Mutating a nanobody against the toxin RelE

The target is the bacterial addiction module toxin RelE: MNLTLIITPEFARAVKSLLKKYRLILNDLKTLEQELSTGEAKAVELGRNCYKTRLPNSSIPVGKSGGFRIIYFYKKDDKIYLLDIYSKTEMGNIRDARLIEILKSNHLE

The starting binder is a nanobody, numbered sequentially along its chain: QVQLVESGGGLVQAGGSLRLSCAASGFTSSNSIMAWYRQAPGKEREWVAAIVGSDGFTKYADSVKGRFTISRDNAKNTVYLQMNSLKPEDTAVYYCYVFYRGIYWGQGTQVTVSA

Structure prediction before any mutation:
């Protein structure tokens, strides 16, 4: 699979905020790229061609409940737009209004 | 396609300075995440410094704070690592990291700090 990951401004701001606490987040993002590229990522559909997947947080002790959540938009032609990332311990679920705002700002569905 | 060209590594005595450069092409830096990592022999690759987003937010590993400075020239899509007061424990291969459309690593440049 020849996958293209595209970072939105919203995703970059979220990474900046998380980097203040989780210094290994950039290593974790390499794992995300590998899992998405191989089709190994397990994702929950959110509608609007958007998906949520889990990513372990290497900066803290091992545990799925304490990991990151990645929100992305899947476009045909193997393009994925990374929309948001958050720590489960700091936020539950992305709100629909925020998801719609991010999509609109990036000219996506 | 993103291309990364690293330079600036070499051999230097303890207390000395080096400036690493990583020229990147094929992307804009406004939404990118750019960083330096290093890997010493027998150790895991570790993060050193990052510069994130359009406002250029910077963050450093504790081991290099006050000695290393990451900076960026957006017009040239080039990220720099100014390394001052170098110590033998800074000896490593230094890798440029860019996350934009995918994650890209440089080839690595060797930095060797002699006592």

Every structure and binding effect described here is inferred by computation rather than observed.

Hypothetically, would I33L+D55V+G102E+I103E make the binder worse or better than the template, the best design so far and for now the starting one? Much worse, by prediction, and no reliable binding pose emerges. In the template, Ile33 of CDR1 rests against the target's Val15 and Leu26, Asp55 of CDR2 forms a salt bridge with its Lys16, and CDR3's Gly102 and Ile103 lie by its Glu33. Removing that salt bridge and putting acids beside a glutamate could both hurt.

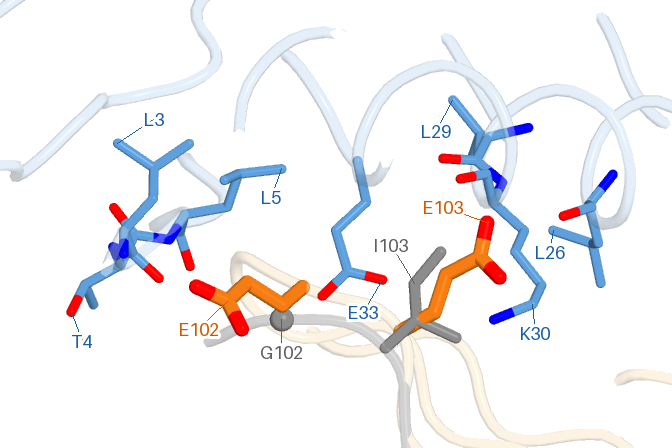
G102E and I103E laid onto the template's pose near the target's Leu5, Leu29, Lys30 and Glu33, with old side chains gray, new ones orange and target residues blue. Throughout, dashed lines are the polar contacts of just the one model drawn; the text counts only contacts that most of the models share.

Assuming N31F+F99Q were built, would it beat the template? Probably not; it is predicted to fall far short, with no dependable pose. The binder's Asn31 sits against the target's Pro9, and its Phe99 against Leu5, Ile7, Leu29 and Leu82. Polar glutamine seems a poor partner for that greasy patch, though the bulk added at 31 may also matter.

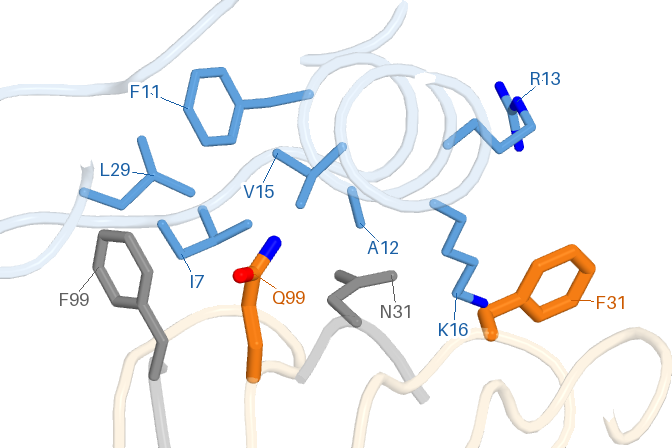
N31F and F99Q with the target's Ile7, Ala12, Val15 and Leu29.

True or false: would Y97M+G102I+I103L boost predicted affinity? False; it goes down, and the pose becomes uncertain. Methionine lacks the hydroxyl with which the binder's Tyr97 can hydrogen-bond to the backbone of the target's Leu26. The other mutations add bulk at Gly102 and reshape Ile103, which leans on the target's Leu29, Lys30 and Glu33. Their effects cannot be separated.

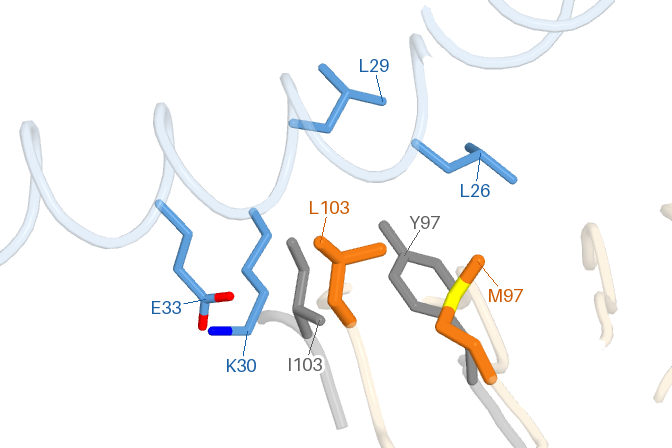
Y97M and I103L with the target's Leu26, Leu29, Lys30 and Glu33.

Following N31V+V52I+F99L, how does the binder compare with the template? It is predicted to bind better, in a shifted pose. In CDR2, Val52 touches only the target's Lys16, whereas the longer Ile52 also reaches Leu19 and Lys20, plausibly covering more of that helix's nonpolar surface. The binder's Leu99 leaves the patch phenylalanine occupied for the target's Ala12, and Val31 gives up Pro9 to graze Lys16. This mutant becomes the template.

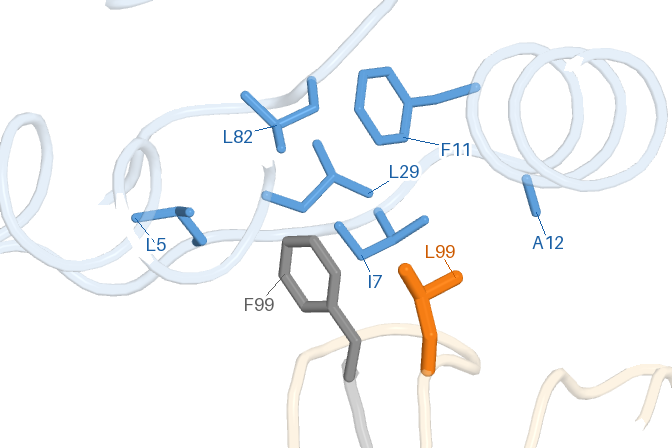
F99L with the target's Leu5, Ile7, Ala12 and Leu29.

How does V31P+I33V+A50L+I52H change affinity? It probably lowers it sharply, leaving no credible pose. The binder's Ile33 and Ile52 together cover the target's Val15, Lys16, Leu19, Lys20 and Leu26. Shortening the first and making the second polar may undo that fit, while leucine could crowd the space between the binder's Ala50 and the target's Leu19, and proline constrains CDR1.

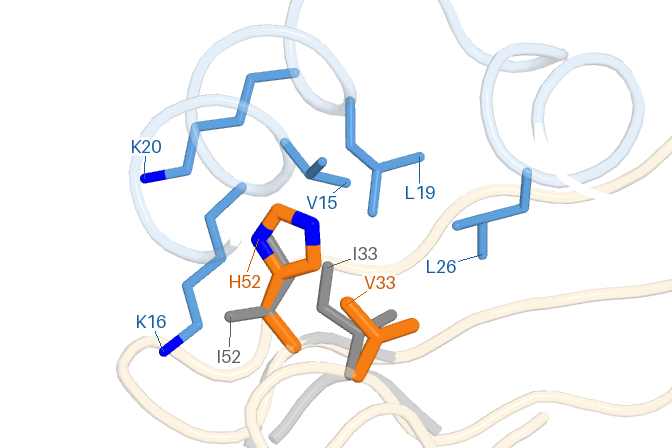
I33V and I52H laid onto the template's pose beside the target's Val15, Lys16, Leu19, Lys20 and Leu26.

Would I33E+K59W+L99W+G102M, hypothetically, weaken or strengthen binding? The prediction is much weaker binding, without a settled pose. Glutamate at binder position 33 brings a charge toward the target's nonpolar Val15, Leu19 and Leu26. Large side chains also replace Lys59, beside the target's Lys20 and Arg23, Leu99, beside Ala12, and Gly102, near Leu5 and Ile7. Either charge burial or crowding could be responsible.

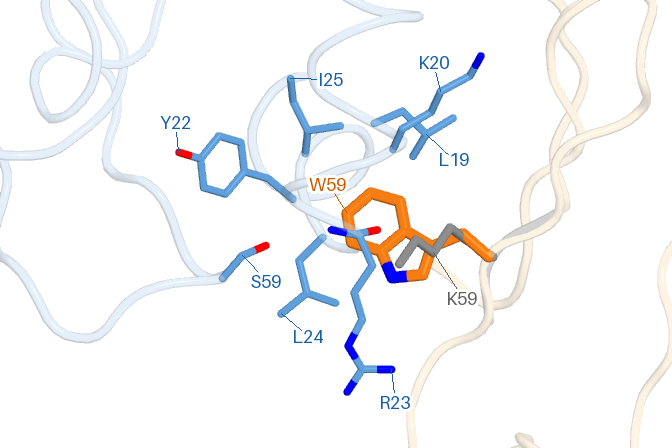
K59W laid onto the template's pose near the target's Leu19, Lys20 and Arg23.

If G102L+I103H were made, would it outdo the template? Probably not; its predicted binding is far poorer and its pose unresolved. Both CDR3 positions only brush the target's Leu5 and Ile7, with Ile103 also near Glu33. Such light contacts explain little, though the loop may need glycine's flexibility or a nonpolar residue at 103.

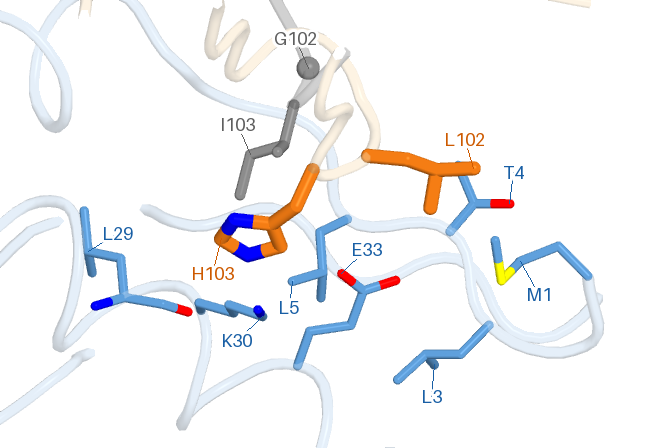
G102L and I103H with the target's Leu5, Leu29, Lys30 and Glu33.

Is it true that K59N+R101I would raise affinity? No; predicted affinity falls. The binder's Lys59 lies along the target's Lys20 and Arg23, while the shorter Asn59 touches Leu19 and hydrogen-bonds to Arg23. In CDR3, Arg101 makes a backbone-to-backbone hydrogen bond with Ile7 on a target strand, whereas Ile101 rests against Ile6 instead. Losing that backbone pairing may outweigh the new contacts.

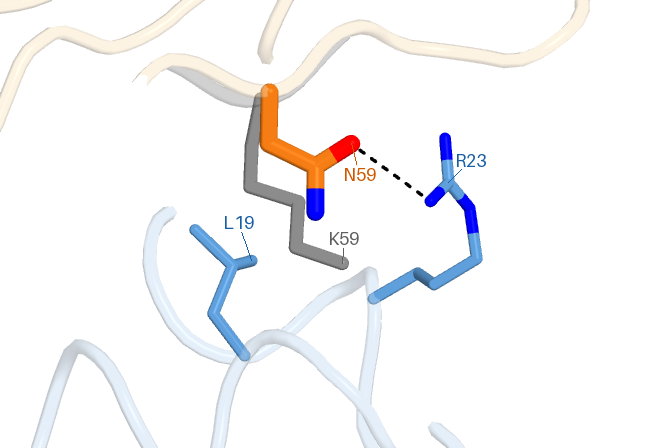
K59N, with the old binder laid onto the new pose, beside the target's Leu19 and Arg23.

After V31A+Y100W, where does the binder stand against the template? It is expected to bind better. Val31 only grazes the target's Lys16, but Ala31 hydrogen-bonds to it through the binder's backbone, perhaps because a small side chain allows a closer approach. Trp100, like the tyrosine before it, just skims the target's Ile7, and the framework's Trp105 gains a hydrogen bond to the target's Glu33. Both mutations join the template.

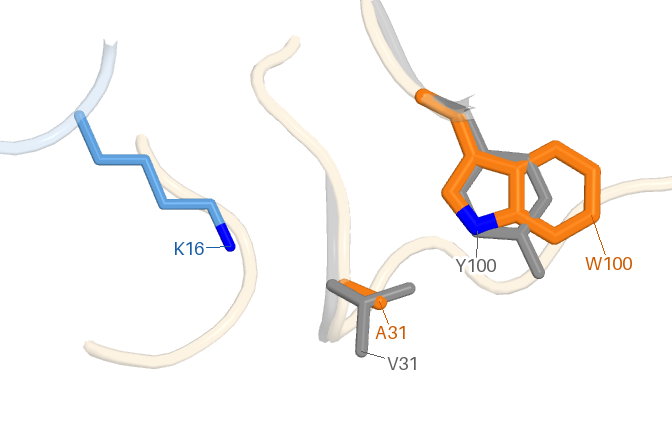
V31A and Y100W with the target's Lys16.

What does A31N+I103Q do to affinity? It probably lowers it greatly. The binder's Asn31 trades the bond to the target's Lys16 for one to the Ile7 backbone and a contact with Pro9. Where Ile103 sits firmly against the target's Glu33, Gln103 makes only glancing contacts with Leu5 and the helix from Leu29 to Glu33. The framework's Arg45 and Trp47 lose the target's Lys30 and Leu24, suggesting a wider loosening.

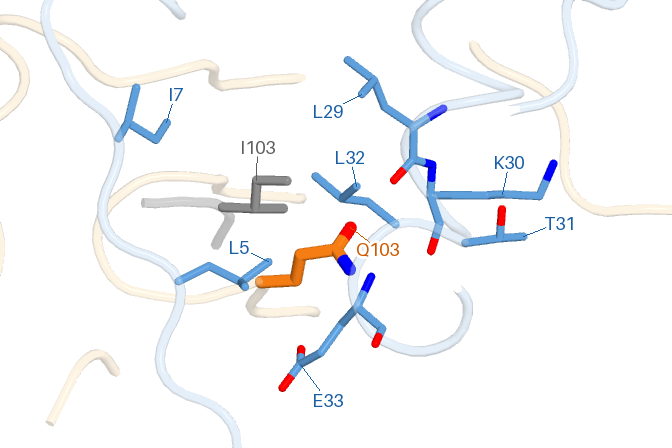
I103Q with the target's Leu5, Ile7, Leu29, Lys30 and Glu33.

Hypothetically, would A31V+S54D+F57V+R101N make binding worse or better? Better, according to the prediction. The binder's Ser54 has no lasting contact, but Asp54 forms a salt bridge with the target's Lys16, a plausible source of the gain. Val31 and Val57 let go of the target's Lys16 and Lys20, respectively, and Asn101 keeps the backbone bond to Ile7. All four mutations are carried forward in the template.

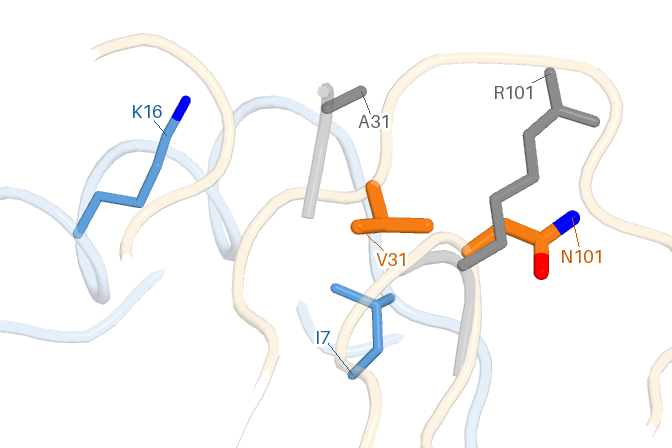
A31V and R101N with the target's Ile7 and Lys16.

Assuming V31S+V57F+W100Y+N101R were built, would it bind more tightly than the template? Probably not; it is predicted to trail badly. The binder's Ser31 grazes the target's Lys16, and Phe57 regains Lys20 while Ile52 loses it. Positions 100 and 101 keep their contacts with the target's Ile7, but the binder's Ile103 slips off that residue. These modest changes do not fully explain so large a drop.

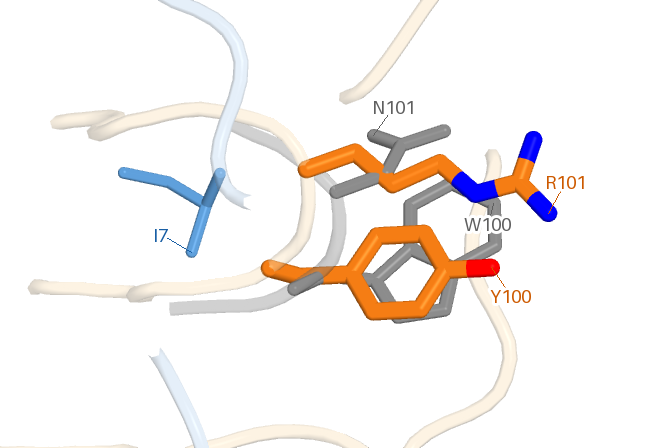
W100Y and N101R with the target's Ile7.

True or false: would K59H+N101R improve affinity? False; the computed affinity declines. The binder's Lys59 spans the target's Leu19, Lys20 and Arg23, while His59 retains only Leu19. Nearby, the binder's Ile52 loses Leu19 and Lys20, and Asp55 loses its salt bridge to Lys20. Since Arg101 preserves the backbone bond to the target's Ile7, the contacts point toward a disturbed CDR2, without proving it.

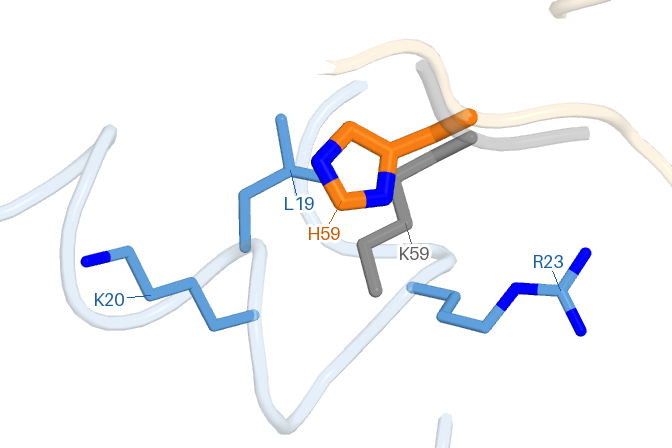
K59H with the target's Leu19, Lys20 and Arg23.

With S32L+I52L+I103R, how does the binder measure up to the template? It is predicted to bind far worse. The binder's residue 32 moves from the target's Lys16 to Ala12 and Arg13, and Leu52 misses the Leu19 that isoleucine reaches. Arg103 gains a salt bridge with the target's Glu33 and a hydrogen bond to the Leu29 backbone, but abandons Ile7, while the framework's Tyr37 and Arg45 lose Lys30. The new polar bonds apparently cannot pay for the lost packing.

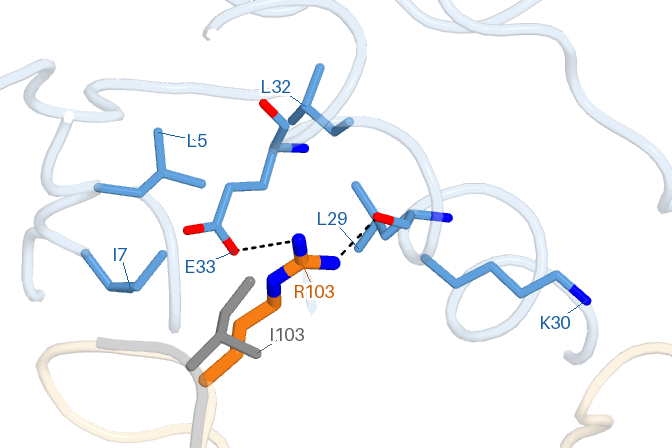
I103R with the target's Ile7, Leu29, Lys30 and Glu33.

How does I33L+D54T affect affinity? It probably cuts it steeply, and no trustworthy pose is found. Threonine cannot replace the salt bridge from the binder's Asp54 to the target's Lys16. Leucine is as nonpolar as Ile33 but branches differently, so it may fit poorly against the target's Lys16 and Leu19.

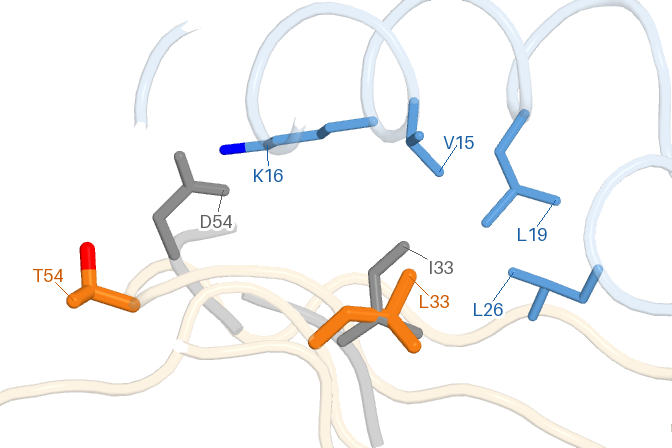
I33L and D54T with the target's Val15, Lys16, Leu19 and Leu26.

Would V31S+V57F, in principle, make for a worse binder or a better one? A much worse one, in the prediction. Neither valine holds the target steadily, whereas Ser31 brushes its Lys16 and Phe57 lies against its Lys20. As before, the binder's Ile52 loses Lys20, so the ring may be competing with it. This pair suffices for a large loss without the earlier accompanying changes at 100 and 101.

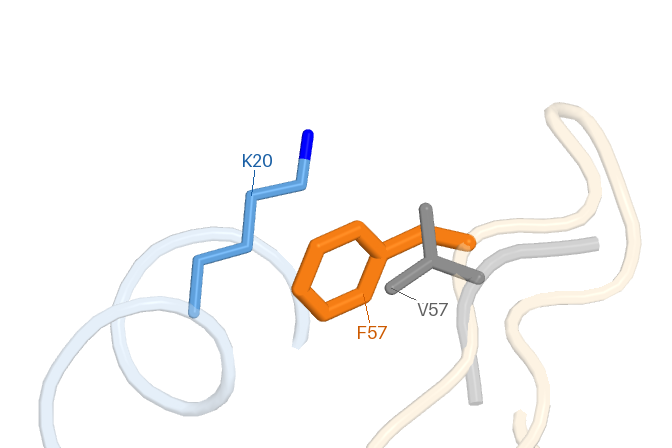
V57F with the target's Lys20.

If S32Y+Y97M were built, would it beat the template? Most likely, yes; predicted binding improves. The binder's Ser32 touches only the target's Lys16, while Tyr32 covers Ala12 too, its ring plausibly suiting that small residue and the lysine's hydrocarbon stem. Met97 has a lighter hold on the target's Leu26 than tyrosine does, but the binder's Ile33 gains Leu26, Leu99 gains Ala12 and Ile103 gains Leu29. The template takes on both mutations.

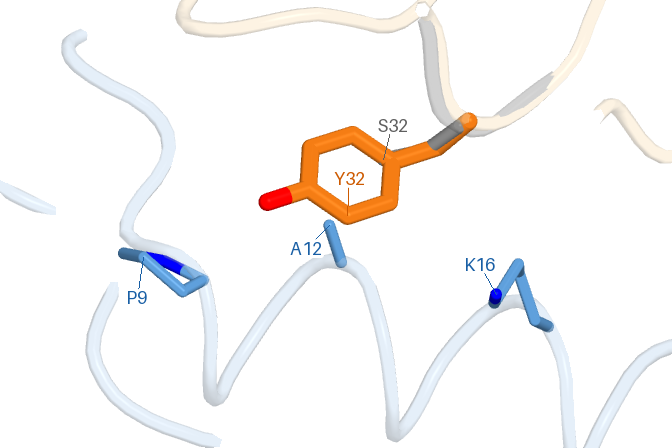
S32Y with the target's Pro9, Ala12 and Lys16.

Is it true that Y32Q+D54S+N101R would increase affinity? No; the modelled affinity drops a long way. The binder's Gln32 hydrogen-bonds to the target's Lys16 but leaves Ala12 uncovered, and Ser54 loses the salt bridge to Lys16. Arg101 still pairs with the backbone of the target's Ile7. A hydrogen bond seems a poor exchange for a ring and a charge pair.

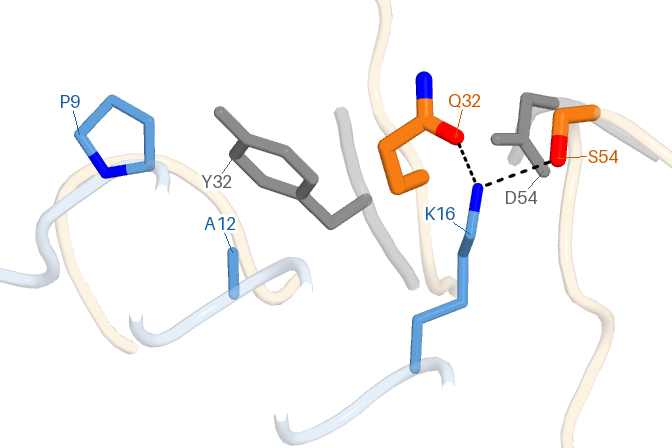
Y32Q and D54S with the target's Pro9, Ala12 and Lys16.

The best design overall carries N31V+S32Y+V52I+S54D+F57V+Y97M+F99L+Y100W+R101N relative to the start. It has a confidently modelled interface and is predicted to bind far better than the starting nanobody.

Its sequence is: QVQLVESGGGLVQAGGSLRLSCAASGFTSSVYIMAWYRQAPGKEREWVAAIIGDDGVTKYADSVKGRFTISRDNAKNTVYLQMNSLKPEDTAVYYCMVLWNGIYWGQGTQVTVSA

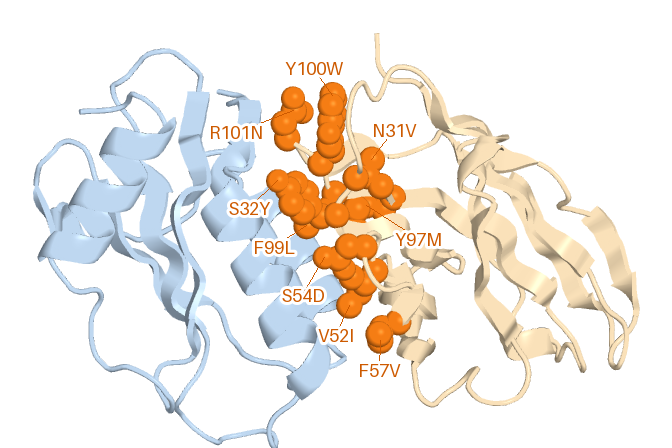
The whole final complex, with the target pale blue, the binder pale orange and side chains that differ from the start as orange spheres.

Since every mutant combines mutations, preferences at single positions remain inferences. Along the target's helix from Ala12 to Lys20, the predictions favor nonpolar cover from the binder: a ring at 32, isoleucine at 33 and 52, and leucine at 99. They also favor aspartates at 54 and 55 to pair with the target's Lys16 and Lys20, and the long Lys59 beside its Leu19.

In CDR3, the predictions favor a backbone hydrogen bond from Asn101 to the target's Ile7, glycine at 102, and isoleucine at 103 against the target's Ile7, Leu29 and Glu33. The framework completes the modelled interface, with Tyr37, Arg45 and Trp47 against the target's stretch from Arg23 to Lys30, Asp62 paired with Arg23, and Trp105 bonded to Glu33.

The predictions argue against removing the acids, enlarging Gly102, pairing Ser31 with Phe57, or replacing the isoleucines at 33, 52 and 103, even with leucine. New polar bonds tend not to help when they arrive at the expense of nonpolar packing.